# Designing a minibinder against Sebaldella PtsN, one mutation at a time

The target is the PTS IIA-like nitrogen-regulatory protein PtsN from Sebaldella.

Target sequence: MKLNELFTEKNVELDMIAEYPEDIIRAGGNLLLKNGSVREGYIDEMLNSYEKIGAYMVISPGIAIPHARPDSSVIKSGISFIRLKNPVYFGHPENDPVTLVFSIAGTSGDNHIELIQSLSEILFDKNIVNSLYTVKNKEDFLKLLSEKEGK

Starting binder, 90 residues: DDEEFIAELEKALKEIKKAAKEGKGSDDFLLIFLRIIYNFIIGYLYGEDDDDDDDDDDDEEEEEEREKLKKLAEKFKGQIKKIEEKRKKR

Folding the sequences together gives this model.
Amino acid sequence: MKLNELFTEKNVELDMIAEYPEDIIRAGGNLLLKNGSVREGYIDEMLNSYEKIGAYMVISPGIAIPHARPDSSVIKSGISFIRLKNPVYFGHPENDPVTLVFSIAGTSGDNHIELIQSLSEILFDKNIVNSLYTVKNKEDFLKLLSEKEGK
Amino acid sequence: DDEEFIAELEKALKEIKKAAKEGKGSDDFLLIFLRIIYNFIIGYLYGEDDDDDDDDDDDEEEEEEREKLKKLAEKFKGQIKKIEEKRKKR
């Protein structure tokens, strides 16, 4: 219901080349910034979370969900997607390496939970996840989410 | 906002416990949802900059909210373990 409305081609990056998790987290946050969802401070908070806690945002094999507190740095709820060209090790003992990165920002705790619920529905669908690894362009990515949430 | 966040977490946990007890919803879906929420709470609790200065005169309310979040994190972790153990028996 909500993810396909939050995505445009501006907050999707396919086959991104990166060596370091911090660059990936910054890139995901920059997609949120360019989409008008966050101010730069939110990106700093996501990077601080990684520095202080480590790879806690790697929630399942190959998938990371960077995020930070909902505060004044969040202008509107948003999500961004990055698929990495080559998997990157974030430092998670069981779920590394990472290929799919969903960065999220909610204006309140309610909005974060709603985003998490919608993302869980996507990640539970094995056919959708497999397709995320193989979509060839941003238009097909958007169609994939639109078809899932249209049902 | 912190009070609203805590209330939504308590509501979500209650709904998840009810779904798990009644056999509603997939255990796999509940695990994904619980793990992401747990991860979000951990980032919320421990992801702030070191300049988070809490020598404010009125920091007892912040300590209570932080303690509530820590207890909630443990409850989510416990629910995750319950579902994981249930799956092993299958």

All the structures discussed here are computed models, and every effect on binding is a prediction drawn from those modelled interfaces, not a measurement.

## E to D at position 4

E4 sits on the binder's first helix and packs against the target's D110, although both side chains carry negative charge. The mutation to D keeps the charge and shortens the side chain.

This variant is predicted to be harmless, with binding essentially unchanged, and the working design stays as it was. D4 no longer makes a steady contact with the target. Giving up a contact between two like charges probably costs little, which would fit the flat result.

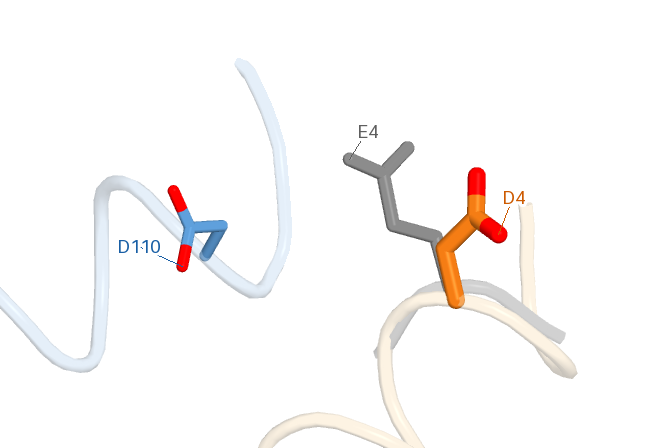
Close-up of E4D near the target's D110, with the old side chain in gray, the new one in orange and the target's residues in blue. Throughout, dashed lines are the polar contacts of just the one model drawn; the text goes by what most predictions agree on, which may be fewer bonds.

## F to H at position 5, with D to S at position 50

F5, also on the first helix, packs against the target's G109. D50 lies in the loop after the second helix and forms a salt bridge with the target's K52. The variant puts H at 5 and S at 50.

The pair is predicted to destabilize the complex strongly, so neither mutation is kept. The model no longer settles on a reliable binding arrangement, which leaves no new contacts to interpret. H is more polar than F, and S cannot pair its charge with K52, so either change could plausibly hurt; the variant cannot say which matters more.

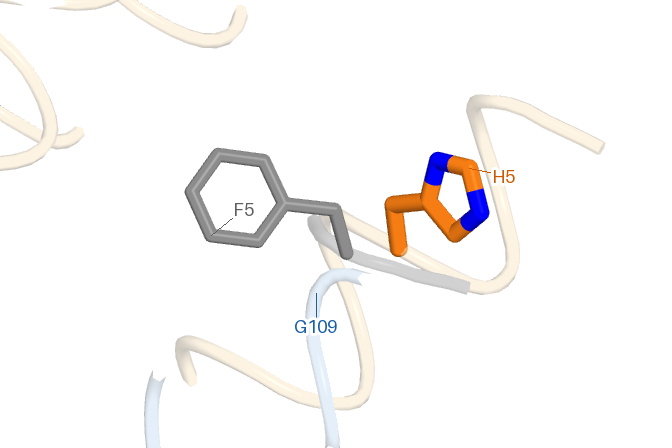
Close-up of F5H beside the target's G109, with the variant laid onto the earlier design's pose.

## I to V at position 32, with F to R at position 40

Both positions are on the second helix. I32 packs on the target's S120, L123 and F124, while F40 packs on its H67, H112 and I116. V trims I32 slightly; R replaces an aromatic ring with a long, positively charged chain.

This is a much poorer predicted binder, and the working design is unchanged. Again the modelled pose is too uncertain to read contacts from. The likelier culprit is R40, since it brings charge to a place where F40 had packed against I116, but the two mutations were not separated.

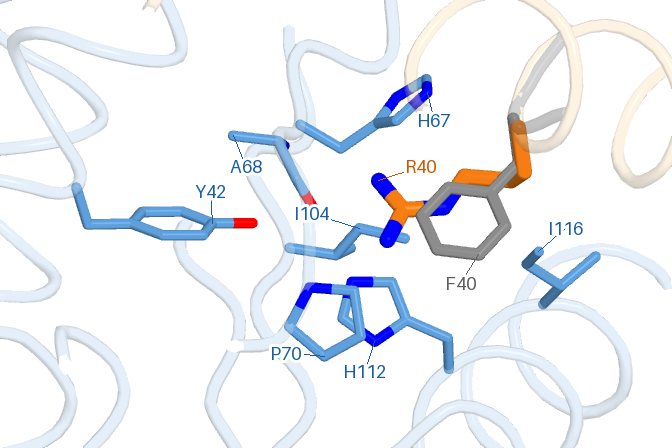
Close-up of F40R among target residues including H67, H112 and I116, with the variant laid onto the earlier design's pose.

## I to M at position 37, with F to L at position 40

I37 packs on the target's I116, and F40 again starts from its contacts with H67, H112 and I116. Here both replacements are uncharged and hydrophobic.

The variant is expected to bind about as well as the working design, which is retained. M37 reaches I113 as well as I116, whereas L40 keeps only H112. The backbone of the binder's E48 also gains a hydrogen bond to the target's K52. Gains at one position may offset losses at the other, and the outcome suggests that F40 can be replaced if the new side chain stays hydrophobic.

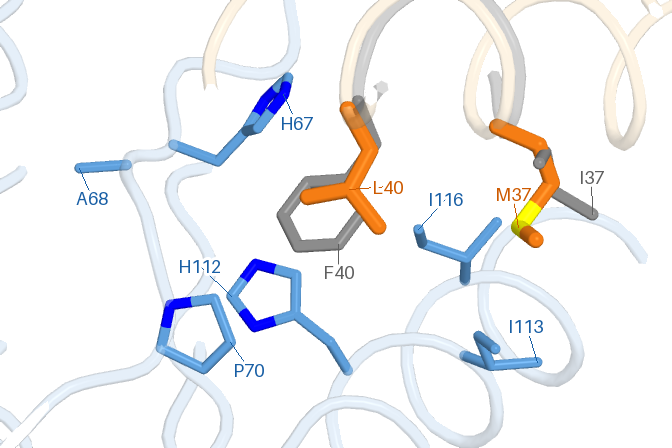
Close-up of F40L and I37M near the target's H67, H112, I113 and I116.

## E to A at position 8, with D to Q at position 49

E8 is one helical turn beyond E4 and, like it, holds a negative charge close to the target's D110. D49, in the loop, only grazes the target's N48 and K52. The variant carries A at 8 and Q at 49.

It is a better predicted binder, by a plain margin, and both mutations join the working design. A8 packs on G109 and D110, Q49 packs on N48, and E48's backbone gains a hydrogen bond to K52. Removing the negative charge that faced D110 is a reasonable explanation, though Q49 may contribute too.

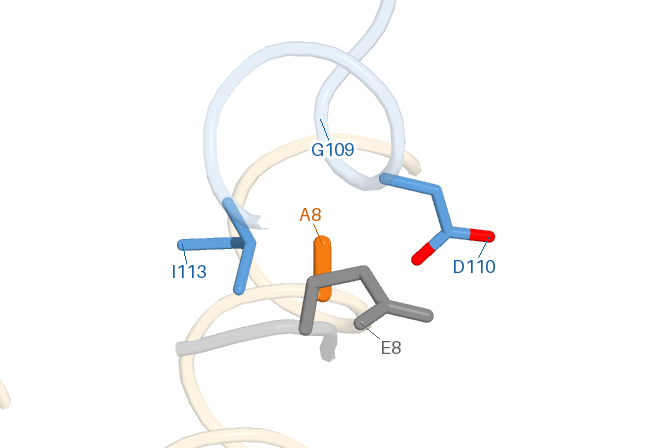
Close-up of E8A near the target's G109, D110 and I113.

## Y to L at position 46

Y46, near the end of the second helix, packs on the target's I53. L is also hydrophobic, but smaller and without the aromatic ring.

The mutation is predicted to destabilize the complex, and Y46 stays. L46 still packs on I53, but nearby contacts disappear: I42 leaves I53, and the backbone hydrogen bonds from G47 to N48 and from E48 to K52 are lost. The smaller side chain probably fills this end of the interface less well.

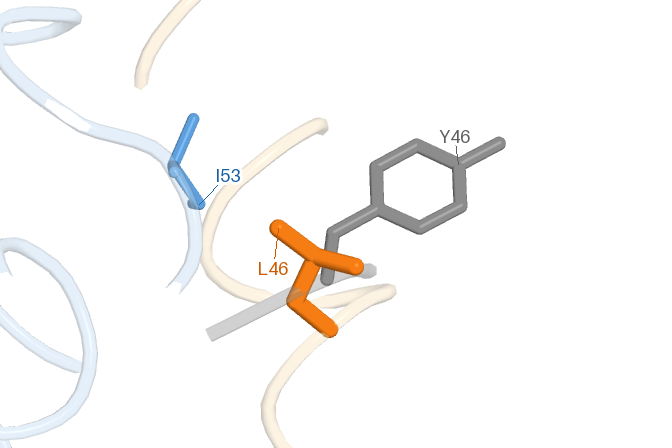
Close-up of Y46L beside the target's I53.

## N to H at position 39

N39 lies in the middle of the second helix. It packs on the target's Y56 and I59, and its backbone hydrogen-bonds to H67. H is still polar, but it is bulkier.

This variant is a poorer predicted binder, and N39 is retained. H39 packs on the same two residues, and its side chain hydrogen-bonds to the backbone of Y56, but the backbone link to H67 is gone. So is the salt bridge between the binder's D50 and K52. With so much of the local contact preserved, the extra bulk is only a tentative explanation.

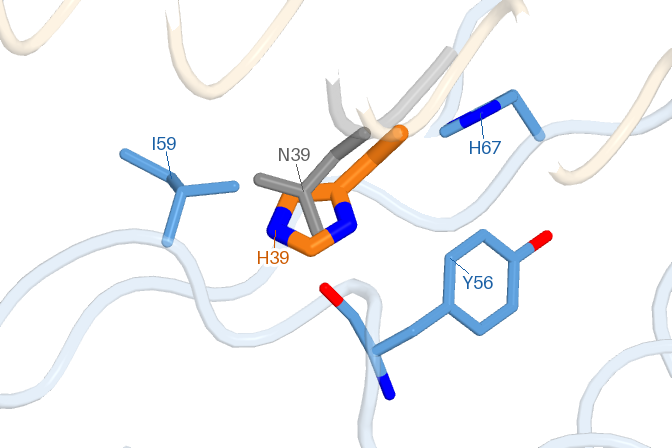
Close-up of N39H near the target's Y56, I59 and H67.

## D to M at position 50

D50 pairs its negative charge with the target's positively charged K52. M is uncharged and hydrophobic.

The mutation is predicted to be harmful, and D50 remains in the working design. M50 does pack on N48 and K52, but the salt bridge is gone, along with the backbone hydrogen bonds from G47 to N48 and from E48 to K52. Here a hydrophobic contact seems a poor exchange for polar ones.

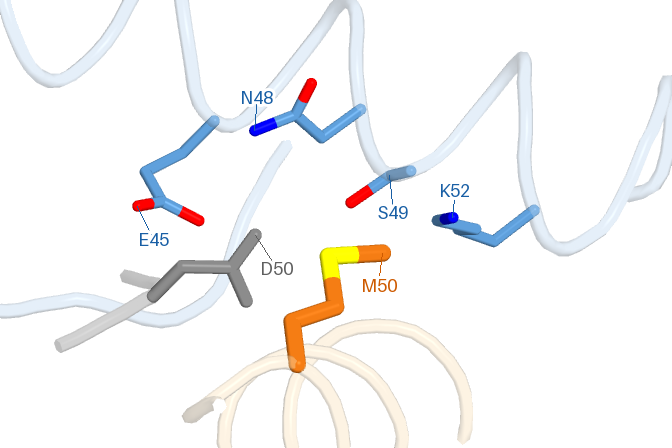
Close-up of D50M near the target's N48 and K52, with the old binder laid onto the new pose.

## E to V at position 48

E48 looks well occupied: it forms a salt bridge with the target's R69, packs on it, and hydrogen-bonds through its backbone to N48 and K52. V can supply no charge.

Even so, the variant is predicted to be harmless, neither clearly stronger nor weaker, and E48 is kept. V48 makes only marginal contact with K52 and R69. The salt bridge, though it looks attractive, may add little net binding in this model.

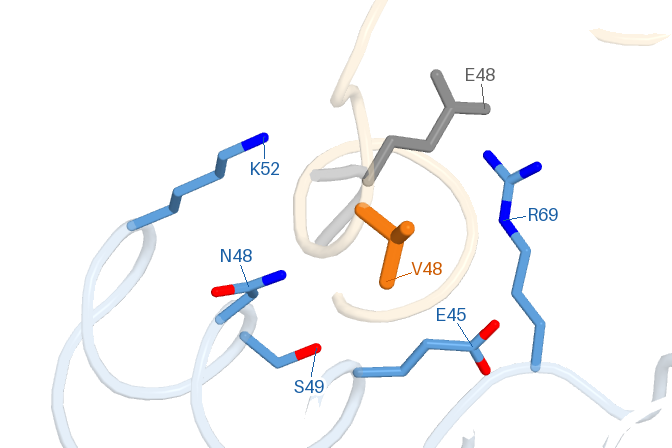
Close-up of E48V near the target's N48, K52 and R69.

## G to V at position 47

G47 follows the second helix, and its backbone hydrogen-bonds to the target's N48. V adds a branched side chain.

The result is a weaker expected binder, so G47 stays. V47 packs on R69, and several contacts appear elsewhere, including L9 on I113 and N39 on M57. Against these, the hydrogen bond to N48 is lost, as are the salt bridge from D2 to R69 and the packing of S26 on F124 and I37 on I113. A side chain at this position may disturb how the loop sits on the target.

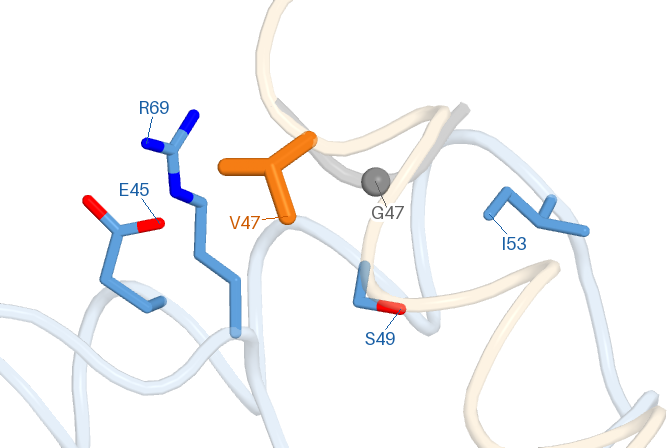
Close-up of G47V near the target's S49, I53 and R69.

## L to A at position 34

L34 is on the second helix but makes no steady contact with the target. A removes most of its hydrophobic side chain.

The variant is predicted to stabilize the complex by a large margin, and A34 enters the working design. A34 does not touch the target either. I42 gains packing on Y56, while D2 loses its salt bridge with R69. These small shifts do not account for so large an effect, so its cause remains open.

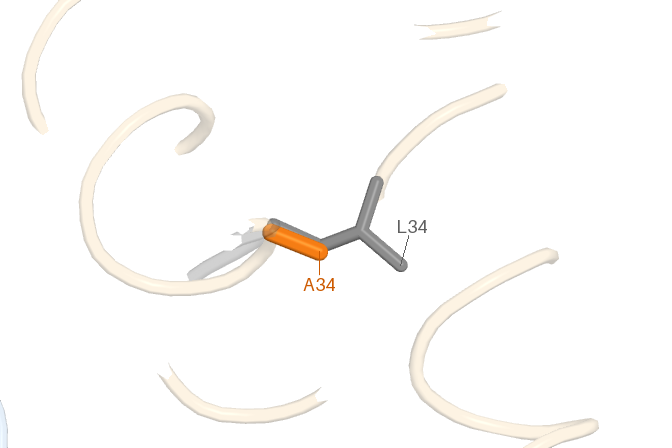
Close-up of L34A, where no target residue is close enough to be drawn.

## A to M at position 12, with E to N at position 48

A12, on the first helix, packs on the target's I113. E48 now hydrogen-bonds with N48 and packs on R69. The variant places a longer side chain at 12 and a neutral polar one at 48.

It is predicted to be much the weaker binder, and neither mutation is carried forward. M12 scarcely meets I113, A8 loses G109 and D110, and F33 loses I113; N48 of the binder still packs on R69. Since the first helix loses contacts, M12 may be too large for its place, although N at 48 was not tested alone.

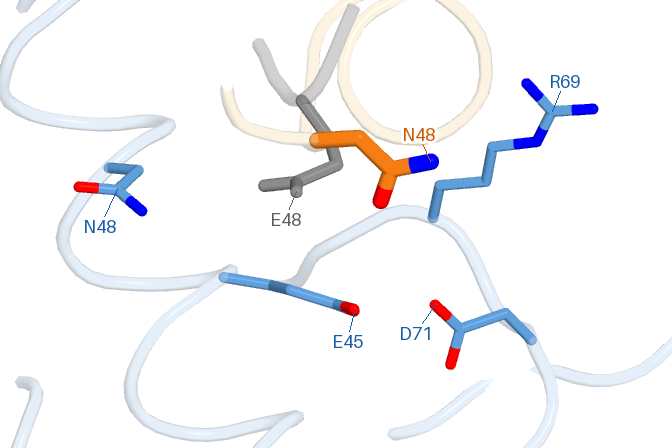
Close-up of E48N near the target's N48 and R69.

## G to K at position 43, with E to M at position 48

G43, on the second helix, comes only lightly against the target's I53, Y56 and H67. E48 again brings its hydrogen bond with N48 and its packing on R69. K adds length and positive charge at 43; M removes charge at 48.

The pair is predicted to be strongly harmful, and the working design stands. K43 packs on S49, I53, Y56 and H67, while M48 has no steady contact. D2 regains its salt bridge with R69, but A12 loses I113, I32 loses L123 and I37 loses I116. Forcing a long, charged side chain into a spot held by G may displace the helix, though the mutations' effects cannot be separated.

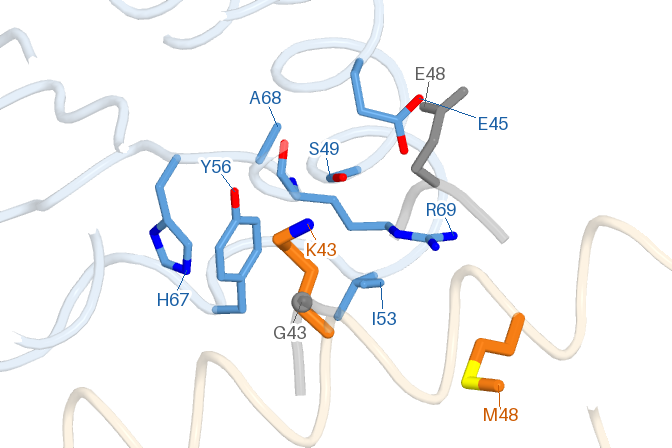
Close-up of G43K and E48M near the target's S49, I53, Y56, H67 and R69.

## F to V at position 40, with E to V at position 48

F40 now packs on the target's H67, I104, H112 and I116, and E48 has the same contacts as before. Both positions receive V.

Predicted binding hardly moves, so the working design keeps F40 and E48. V40 holds on to H67 and H112 but loses I104 and I116, and V48 has no steady contact. Elsewhere, A12 loses I113, I42 loses Y56 and G47's backbone loses N48. The listed losses would suggest a penalty that the prediction does not show; a hydrophobic residue at 40 may be enough.

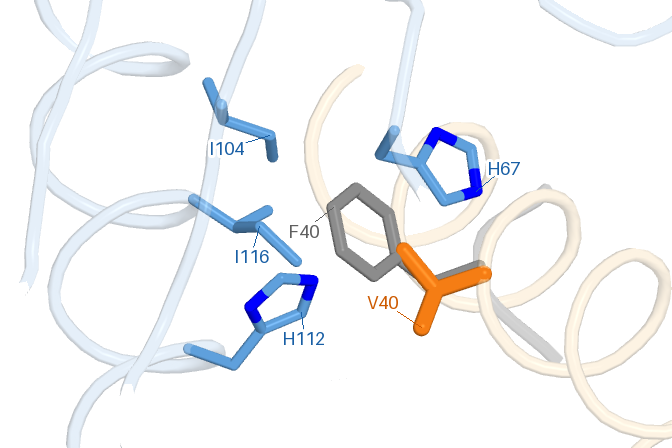
Close-up of F40V near the target's H67, I104, H112 and I116.

## A to R at position 7, with G to R at position 25

A7 is on the first helix and G25 in the loop between the helices. Neither makes steady contact with the target. Each is replaced by a long, positively charged side chain.

This variant is expected to be a stronger binder, by a plain margin, and both mutations are adopted. R25 forms a salt bridge with the target's E121, while R7 still touches nothing on the target. D2 regains its salt bridge with R69, and S26 loses its packing on F124. The new pairing of opposite charges at 25 is the most visible reason, but a contribution from R7 cannot be excluded.

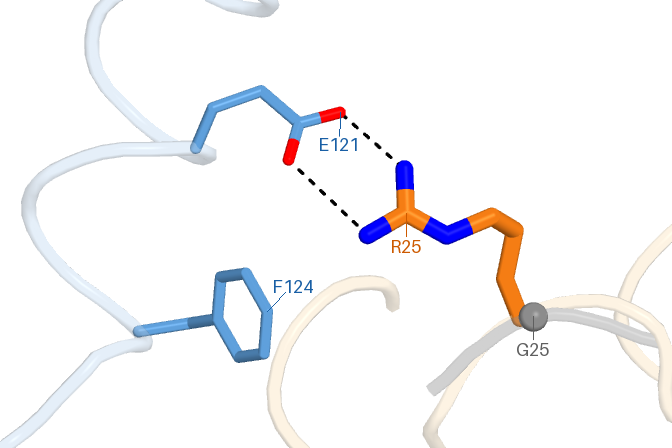
Close-up of G25R near the target's E121 and F124.

## F to L at position 29, with E to D at position 48

F29, on the second helix, packs on the target's S120, E121 and F124. E48 packs on R69 and forms a salt bridge with it. L removes an aromatic ring, while D shortens the acid.

The pair is predicted to destabilize the complex, and neither mutation is kept. L29 touches the same three residues, and D48 keeps its salt bridge but lies near the target's negatively charged E45. S26 regains F124; D2 and Y44 lose their polar links to R69, and A12 loses I113. The smaller side chain at 29 may pack less fully, but D48 could share the blame.

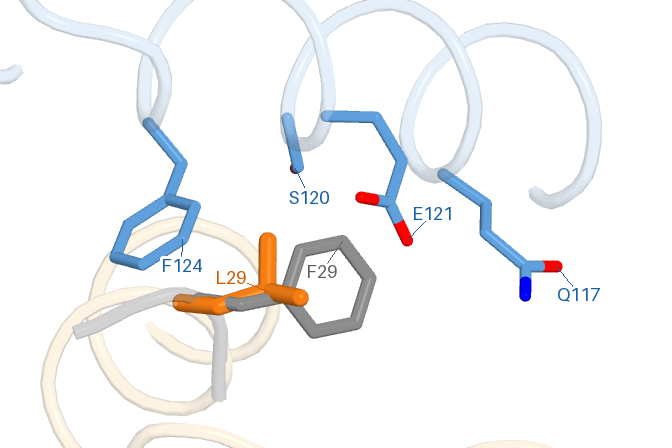
Close-up of F29L near the target's S120, E121 and F124.

## D to Q at position 50

In the current model, D50 no longer reaches K52 and has no steady contact with the target. Q is similarly polar but neutral.

The mutation is predicted to be harmless, and D50 is left in place. Q50 also makes no steady contact, while D2 and Y44 lose their polar links to R69. With no salt bridge at 50 to lose, removing the charge may matter little.

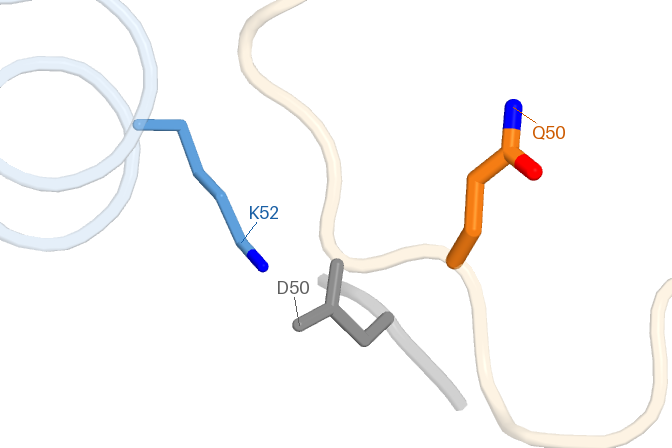
Close-up of D50Q near the target's K52.

## The final design

The best design is therefore the one carrying E8A, D49Q, L34A, A7R and G25R. It is predicted to bind far better than the starting binder.

Final binder: DDEEFIRALEKALKEIKKAAKEGKRSDDFLLIFARIIYNFIIGYLYGEQDDDDDDDDDDEEEEEEREKLKKLAEKFKGQIKKIEEKRKKR

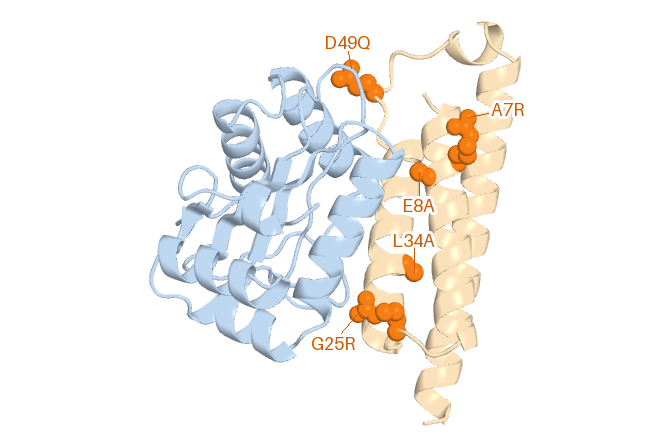
The whole final complex, with the target in pale blue, the binder in pale orange and the side chains that differ from the start shown as orange spheres.

## What this target wants from a binder

The predictions favor a second helix that presents a mostly hydrophobic face. I32 and F29 cover the target's S120 and F124; F33, I36 and I37 pack around I116; I42 and Y46 cover I53. At 46, aromatic Y is favored over L. F is the safer choice at 29, though its replacement was tested only alongside another mutation. Position 40 accepts L or V in the pairs tried, while the pair containing R fares much worse, so charge is best avoided there.

Polar residues matter in particular places. N39 is favored over bulkier H, and in the final model it hydrogen-bonds to Y56's backbone and to H67. Near D110, the first helix does well with small A8 rather than another acid, while position 4 tolerates either E or D. R25 offers a promising partner for E121, with its benefit still tied to R7. The salt bridge from E48 to R69 appears dispensable, since V at 48 is harmless alone. Position 50 tolerates Q but not M, so staying polar looks prudent, although S appeared in a failing pair.

Size needs restraint where the backbone comes close. The predictions favor G at 47 over V, and they advise caution with long side chains at 12 and 43, where the evidence comes from pairs. Finally, A34 shows that a position without target contacts can still matter greatly, even when the interface does not reveal why.